Mutations in a nanobody against a phage single-stranded DNA-binding protein

The target is the single-stranded DNA-binding protein of Bacillus phage PZA: MENTNIVKATFDTETLEGQIKIFNAQTGGGQSFKNLPDGTIIEATAIAQYKQVSDTYGDAKEETVTTIFAADGSLYSAISKTVAEAASDLIDLVTRHKLETFKVKVVQGTSSKGNVFFSLQLSL

The starting nanobody, numbered sequentially along its chain, is: QWQLVESGGGLVQAGGSLRLSCTASGFTVSLYIMGWYRQTAGNEREWVAFINNFGYTIYADSVKGRFTISRDNAKNTVYLQMNSLKPEDTAVYYCAARVRPPGQPFDFTIYWGQGTPVTVSS

Predicted complex (target, then binder):
Amino acid sequence: MENTNIVKATFDTETLEGQIKIFNAQTGGGQSFKNLPDGTIIEATAIAQYKQVSDTYGDAKEETVTTIFAADGSLYSAISKTVAEAASDLIDLVTRHKLETFKVKVVQGTSSKGNVFFSLQLSL
Amino acid sequence: QWQLVESGGGLVQAGGSLRLSCTASGFTVSLYIMGWYRQTAGNEREWVAFINNFGYTIYADSVKGRFTISRDNAKNTVYLQMNSLKPEDTAVYYCAARVRPPGQPFDFTIYWGQGTPVTVSS
Repeated sequence: MENTNIVKATFDTETLEGQIKIFNAQTGGGQSFKNLPDGTIIEATAIAQYKQVSDTYGDAKEETVTTIFAADGSLYSAISKTVAEAASDLIDLVTRHKLETFKVKVVQGTSSKGNVFFSLQLSL
Repeated sequence: QWQLVESGGGLVQAGGSLRLSCTASGFTVSLYIMGWYRQTAGNEREWVAFINNFGYTIYADSVKGRFTISRDNAKNTVYLQMNSLKPEDTAVYYCAARVRPPGQPFDFTIYWGQGTPVTVSS
């Protein structure tokens, strides 16, 4: 990795196909899955977490992006710690069981202090 | 304070080759998606090739197999090797950096170089 890291992915990011998937996640016209209703099911073929830089011209910051690759070709991404933690667990489970397709449920939760947060679950 | 300086453009016969260079100052090219666009008179700029922060590359269909984008991090420079040039490759070529605002996975602005003209004669 020349300057930032792929954190985890359900696919080999060093093949041509995997490299294209990551590039499309960074540049594609996807959407935030935080805009999806609570309980939305995404039929997915892959998940990736990768680091990239944001900048306001002299204030570069590293961010972790989570991207879900849907079977219909849609991309859903978010930059949040809660999503990243959930996605890390999902990637491990998908990889361990070698799932080629899987359902991801978008979940809105409420903390013990009443704050709304977003997370992801595998759906069976 | 950010600057992109292109060089290496010129006149070349069809079937020939050119190598464009883009040297950056004020930022580190390897942290960003860097790329090349081209523009013919009266038309919008169109993307040609990109290299991302992981070193992964993508190409427009019209240049696949003929053009190669690469990066030299020690020189903070991005290159476009253009082989098997055709008259339809005639354009002004622009180096570009994609700058993503914090917290936005899909938004970006483009920081442009000044452009370097390439003419491919038949």

All structures and binding effects here are computed, and none has been measured.

The first mutant changes the binder's Phe54 to Leu and Tyr56 to Ser in CDR2. Phe54 touches target Asn5, Ile6, Ile22 and Tyr50, while Tyr56 lies against Gln19, Ile22 and Phe23 and hydrogen-bonds to Thr13 and Glu14. Does it bind more tightly than the starting template? No, it is predicted to bind about as tightly. Ser56 keeps only target Gln19, but new backbone hydrogen bonds to Asn3 and Asn5 may compensate.

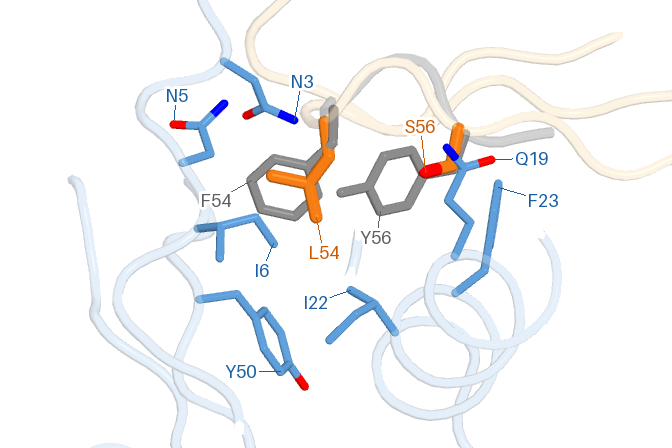
Phe54 to Leu and Tyr56 to Ser, with old side chains gray, new ones orange, and target residues including Ile22 and Phe23 blue. The close-ups each come from a single predicted structure, whose polar contacts are dashed; the text goes by what most predictions agree on, which may be fewer bonds.

Would Phe54 to Leu and Tyr56 to Ser disrupt binding if joined by Pro102 to Ser, at a CDR3 position touching target Ser54 and Thr56? Yes, predicted binding is severely disrupted, with no reliable bound arrangement. Only Ser102 distinguishes this from the previous mutant, so perhaps a trimmed CDR2 depends on proline's rigidity in CDR3.

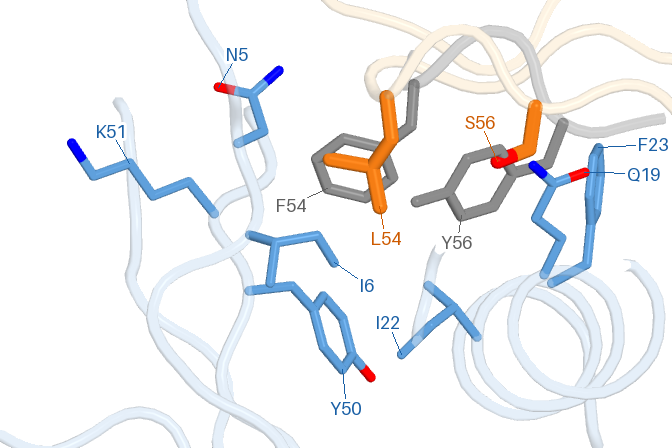
Phe54 to Leu and Tyr56 to Ser near target Ile6, Ile22 and Tyr50.

Another mutant combines Ile33 to Leu, Tyr56 to Trp and Pro102 to Ser. Ile33, in CDR1, touches Phe23 and Gln26 on the target helix that Tyr56 also meets. How does this rate for binding? Beneficial, the prediction says, and it becomes the template. Leu33 keeps its contacts, Trp56 trades hydrogen bonds for packing against target Val7 and Thr13, and Ser102 hydrogen-bonds to Thr56 and Glu63. The larger ring plausibly helps, though no mutation is isolated.

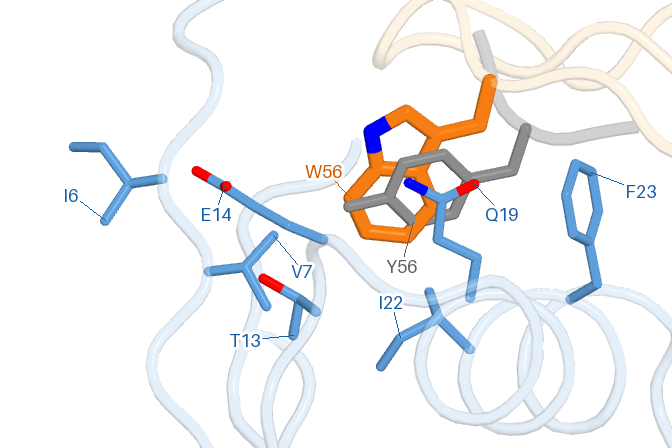
Tyr56 to Trp near target Val7, Thr13 and Phe23.

The binder's Asn52 touches target Phe23 and hydrogen-bonds to Gln26, while its Arg100 bonds to Gln52 and the Asp55 backbone. Do Asn52 to Met and Arg100 to Met tighten binding? No, modelled binding is far weaker, without a dependable pose. Methionine probably cannot replace one or both polar side chains.

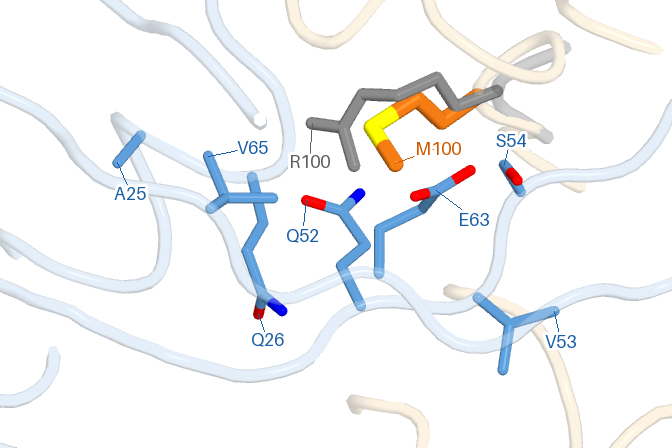
Arg100 to Met near target Gln52, Glu63 and Val65.

The binder's Ile58 touches target Phe23, and its Phe106 spreads over Gly28, Gly30 through Ser32, and Leu75 through Ser77. Would Ile58 to Leu and Phe106 to Val disrupt binding? No, they enhance predicted binding, and both join the template. Leu58 adds target Ile20, while Val106 keeps only Gln31. A better fit on the helix may outweigh the lost ring, though either mutation could be responsible.

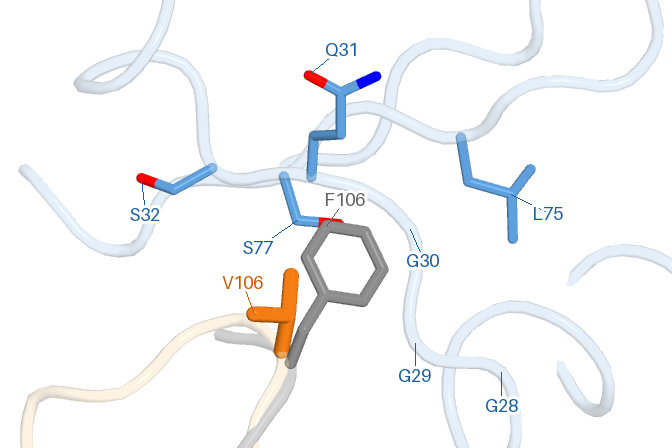
Phe106 to Val near target Gly28, Gln31 and Ser77.

How do Asn52 to Gln and Arg100 to Tyr rate, at positions that hydrogen-bond to target Gln26 and Asp55, respectively? Very harmful to predicted binding, and no trustworthy complex emerges. Even a slightly longer amide may misfit at 52, although the tyrosine could equally be the cause.

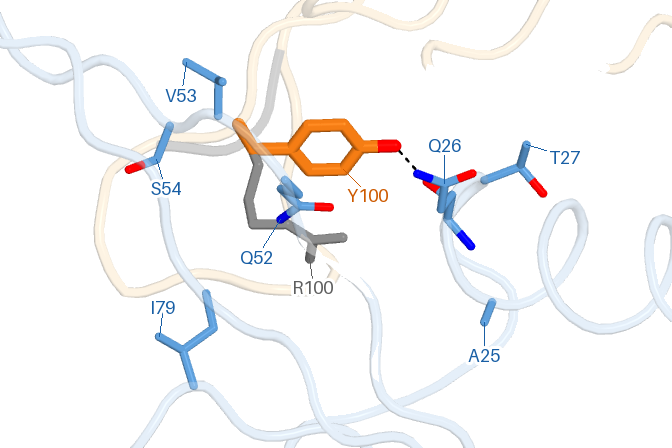
Arg100 to Tyr near target Gln26, Gln52 and Ser54.

The binder's Trp56 covers target Val7, Thr13, Gln19, Ile22 and Phe23, and its Phe108, in CDR3, rests on Gln26 through Gly28. Does the mutant with Trp56 to Ser and Phe108 to Tyr bind more tightly? No, far less tightly in the prediction. Ser56 retains only target Gln19 and Phe23, and Tyr108 loses Gln26. Uncovering the nonpolar patch beneath the tryptophan seems the likelier cost.

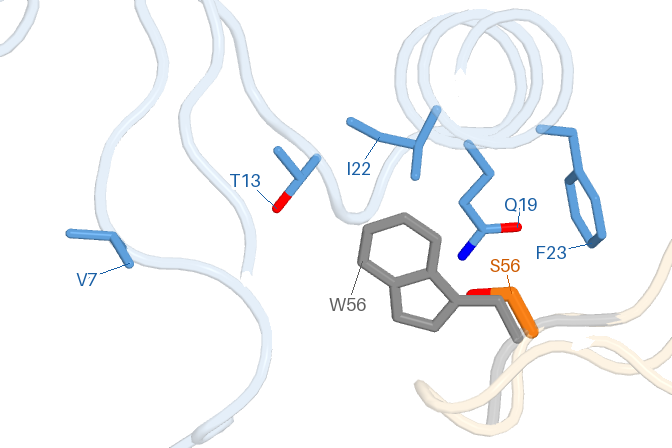
Trp56 to Ser near target Val7, Ile22 and Phe23.

Would Tyr32 to Ile, at a CDR1 contact with target Val53, disrupt binding together with Phe108 to Val, beside target Gln26 through Gly28? No, computed binding looks undisturbed, and the template stays. Ile32 only grazes the target, and Val108 keeps Thr27 and Gly28. The binder's Arg100 loses its backbone bond to target Asp55, but its Thr28 gains bonds there, possibly compensating.

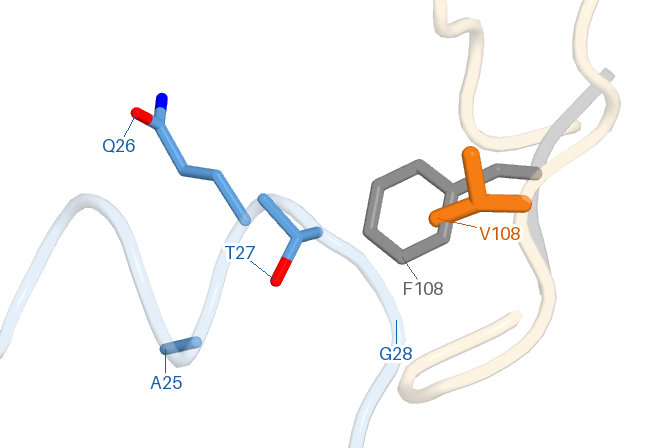
Phe108 to Val near target Gln26, Thr27 and Gly28.

The binder's Gln104 merely brushes target Ile79. How does Gln104 to Tyr rate alongside Phe108 to Tyr? Neutral for predicted binding, so neither is kept. Tyr104 remains peripheral, and Tyr108 touches target Thr27 and Gly28. This tolerance points to Ser56 as the problem in the earlier Tyr108 mutant.

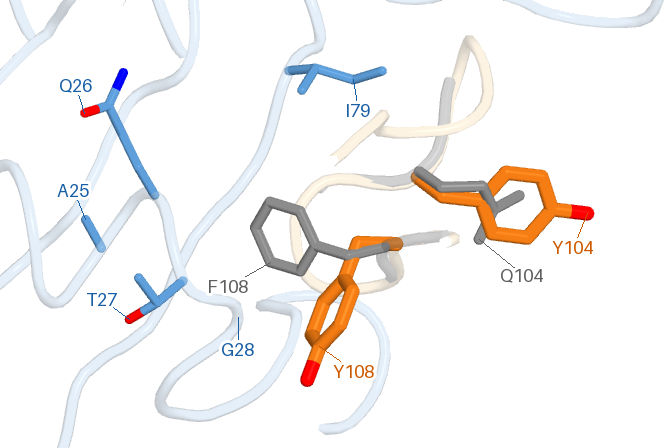
Phe108 to Tyr and Gln104 to Tyr near target Thr27 and Ile79.

Does shortening the same pair, Gln104 to Ala and Phe108 to Ala, give tighter binding? No, expected binding roughly matches the template, which is retained. Ala104 still skims target Ile79, and Ala108 makes no lasting contact. Neither original side chain seems essential, though new bonds from the binder's Arg100 to the target backbone at Ala25 and Gln26 may mask a loss.

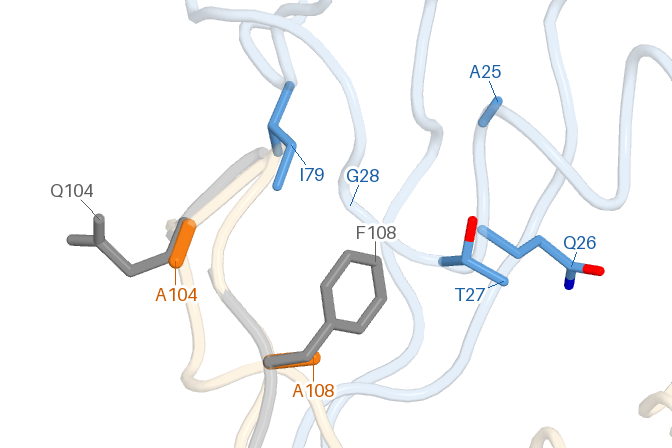
Phe108 to Ala and Gln104 to Ala near target Gly28 and Ile79.

The binder's Thr57 grazes target Phe23, and its Pro105 nestles against Ser32 and Ser77 through Ile79. Would Thr57 to Trp and Pro105 to Tyr disrupt binding? Yes, modelled binding weakens. Trp57 remains marginal, while Tyr105 gains target Lys34 but loses Ser77 and Ile79, suggesting that compact proline fits better.

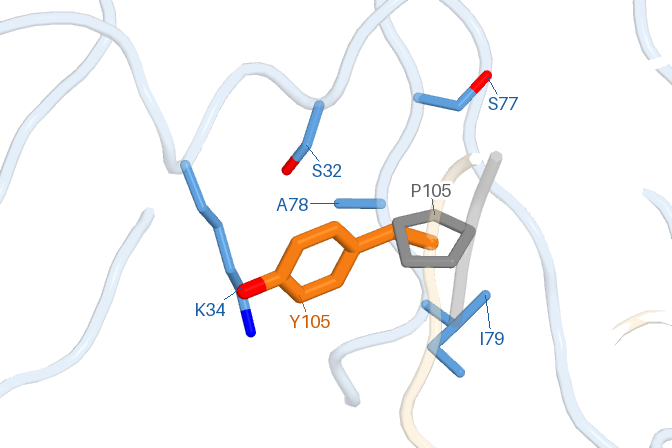
Pro105 to Tyr near target Lys34, Ser77 and Ile79.

The binder's Trp56 covers the target helix, its Ser102 bonds to target Ser54 and Thr56, and its Val106 touches Gln31. How do Trp56 to Ser, Ser102 to Asn and Val106 to Thr rate? Very harmful, by prediction. Asn102 adds bonds to the target backbone at Asp55 and Asp59, and Thr106 adds Gly30. These apparently cannot offset Ser56 losing target Val7, Thr13 and Ile22.

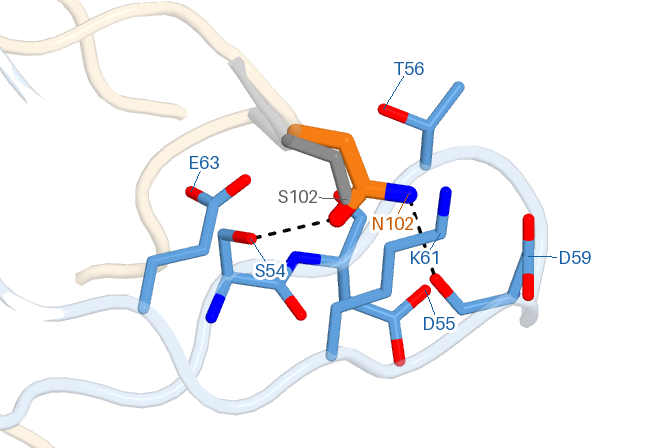
Ser102 to Asn near target Ser54, Asp55 and Asp59.

Do Leu31 to Ala, at a CDR1 contact with target Val53, and Trp56 to Met, over the target helix, tighten binding? No, it is predicted to be far weaker. Ala31 still touches Val53, and Met56 keeps every target partner but Val7. Such modest changes hardly explain the size of the drop, though a flexible chain may substitute poorly for a broad ring.

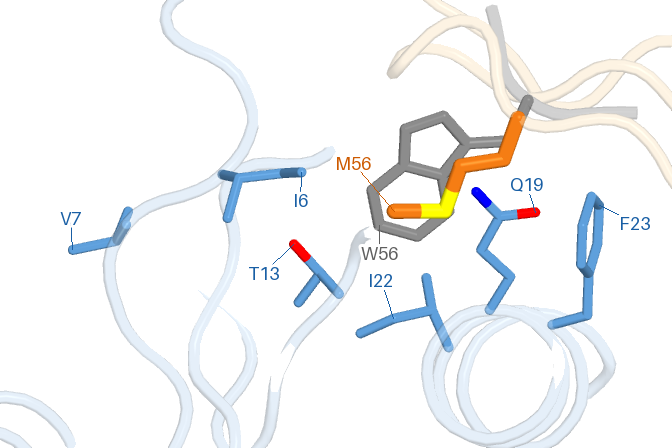
Trp56 to Met near target Val7, Gln19 and Ile22.

Would Asn52 to Tyr and Pro105 to Trp disrupt binding, given the former's hydrogen bond to target Gln26 and the latter's seat against Ser77 through Ile79? Yes, computed binding suffers greatly, and the binder has no convincing placement. Bulky rings may overcrowd either site.

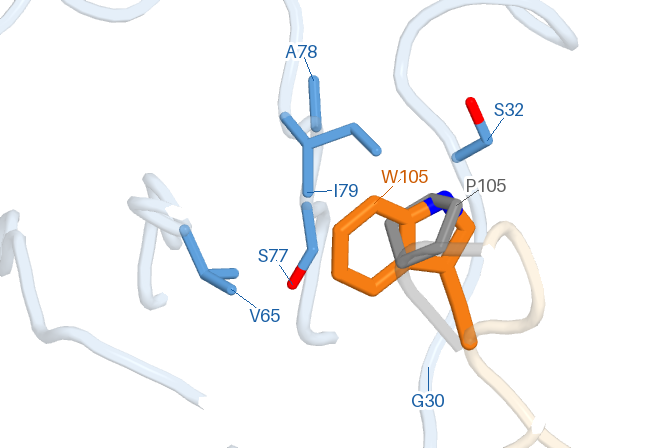
Pro105 to Trp near target Ser32, Ser77 and Ile79.

In CDR1, Thr28 has no stable target partner, while Leu33 touches target Phe23 and Gln26. How do Thr28 to Lys and Leu33 to Ile rate? Slightly harmful to predicted binding. Lys28 stays unengaged and Ile33 loses target Phe23, hinting that leucine's shape suits this template better.

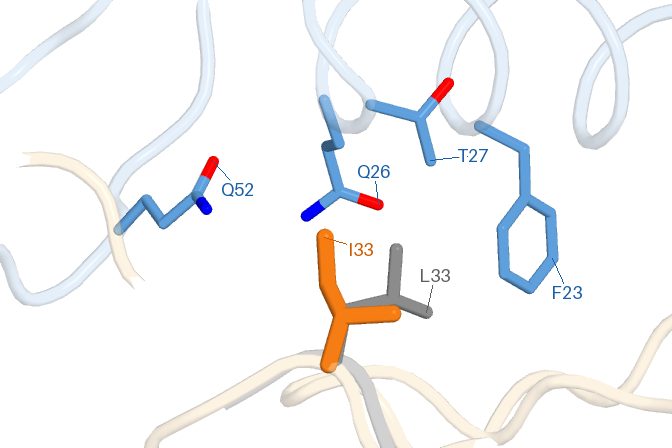
Leu33 to Ile near target Phe23 and Gln26.

The binder's Leu31 rests on target Val53, and its Val99 lightly touches Asp55. Does the mutant with Leu31 to Trp and Val99 to Tyr bind more tightly? No, less tightly as modelled. Trp31 adds target Met1 and Ala60, and Tyr99 hydrogen-bonds to Tyr57. However, the binder's Leu33 loses Phe23 and its Trp56 loses Val7, so the added bulk may unsettle existing packing.

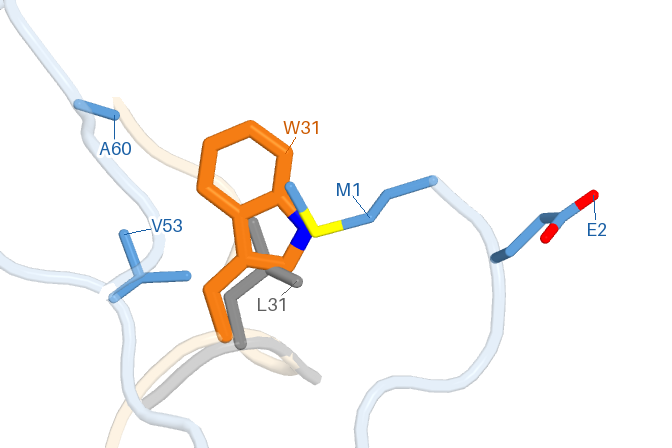
Leu31 to Trp near target Met1, Val53 and Ala60.

In CDR3, Pro101 skims target Ser54 through Thr56 and Glu63, while Ile110 makes no persistent contact. Would Pro101 to Lys and Ile110 to Asp disrupt binding? No, predicted binding improves slightly, and both enter the template. Neither gains contacts to explain this, though lysine may benefit from the nearby acidic target residues Asp55 and Glu63.

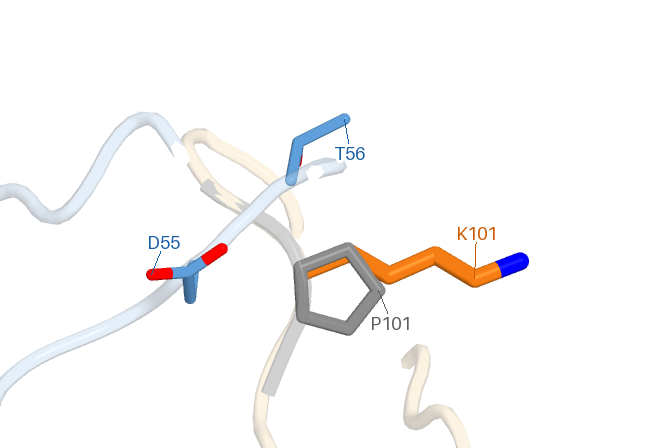
Pro101 to Lys near target Asp55 and Thr56.

The binder's Phe54 touches target Asn5, Val7 and Tyr50, its Trp56 covers the helix, and its Thr57 brushes Phe23. How do Phe54 to Leu, Trp56 to Ser and Thr57 to Ile rate? Very harmful to expected binding. Leu54 and Ser56 both lose target Val7, contacts with Tyr50, Thr13 and Ile22 also go, and Ile57 adds little. Lost aromatic packing is the probable cause.

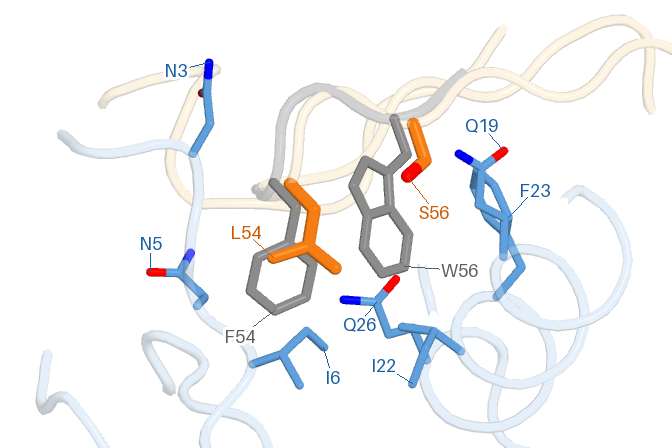
Phe54 to Leu and Trp56 to Ser near target Asn5, Ile22 and Phe23.

The best design carries Leu33, Trp56, Leu58, Lys101, Ser102, Val106 and Asp110, and is predicted to bind far better than the start: QWQLVESGGGLVQAGGSLRLSCTASGFTVSLYLMGWYRQTAGNEREWVAFINNFGWTLYADSVKGRFTISRDNAKNTVYLQMNSLKPEDTAVYYCAARVRKSGQPVDFTDYWGQGTPVTVSS

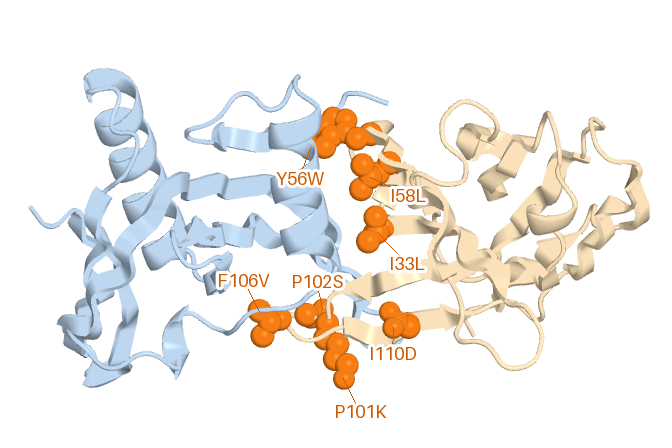
The final complex, with the target pale blue, the binder pale orange and side chains that differ from the start as orange spheres.

The predictions favor nonpolar cover for the target helix around Ile22 and Phe23, supplied by the binder's Trp56, Leu33, Leu58 and Phe50, with Phe54 alongside. They favor keeping the binder's Asn52 and Asn53 to hydrogen-bond with target Gln26, its Arg100 and Ser102 to bond along the target strand from Gln52 to Thr56, and its compact Pro105 against Ser77 through Ile79. Binder positions 104 and 108 tolerate varied side chains.

Although the mutations came in combinations, the predictions argue against replacing the binder's Trp56 with Ser or Met, enlarging Asn52, putting large rings at 105, or adding contacts at the expense of packing on the target helix.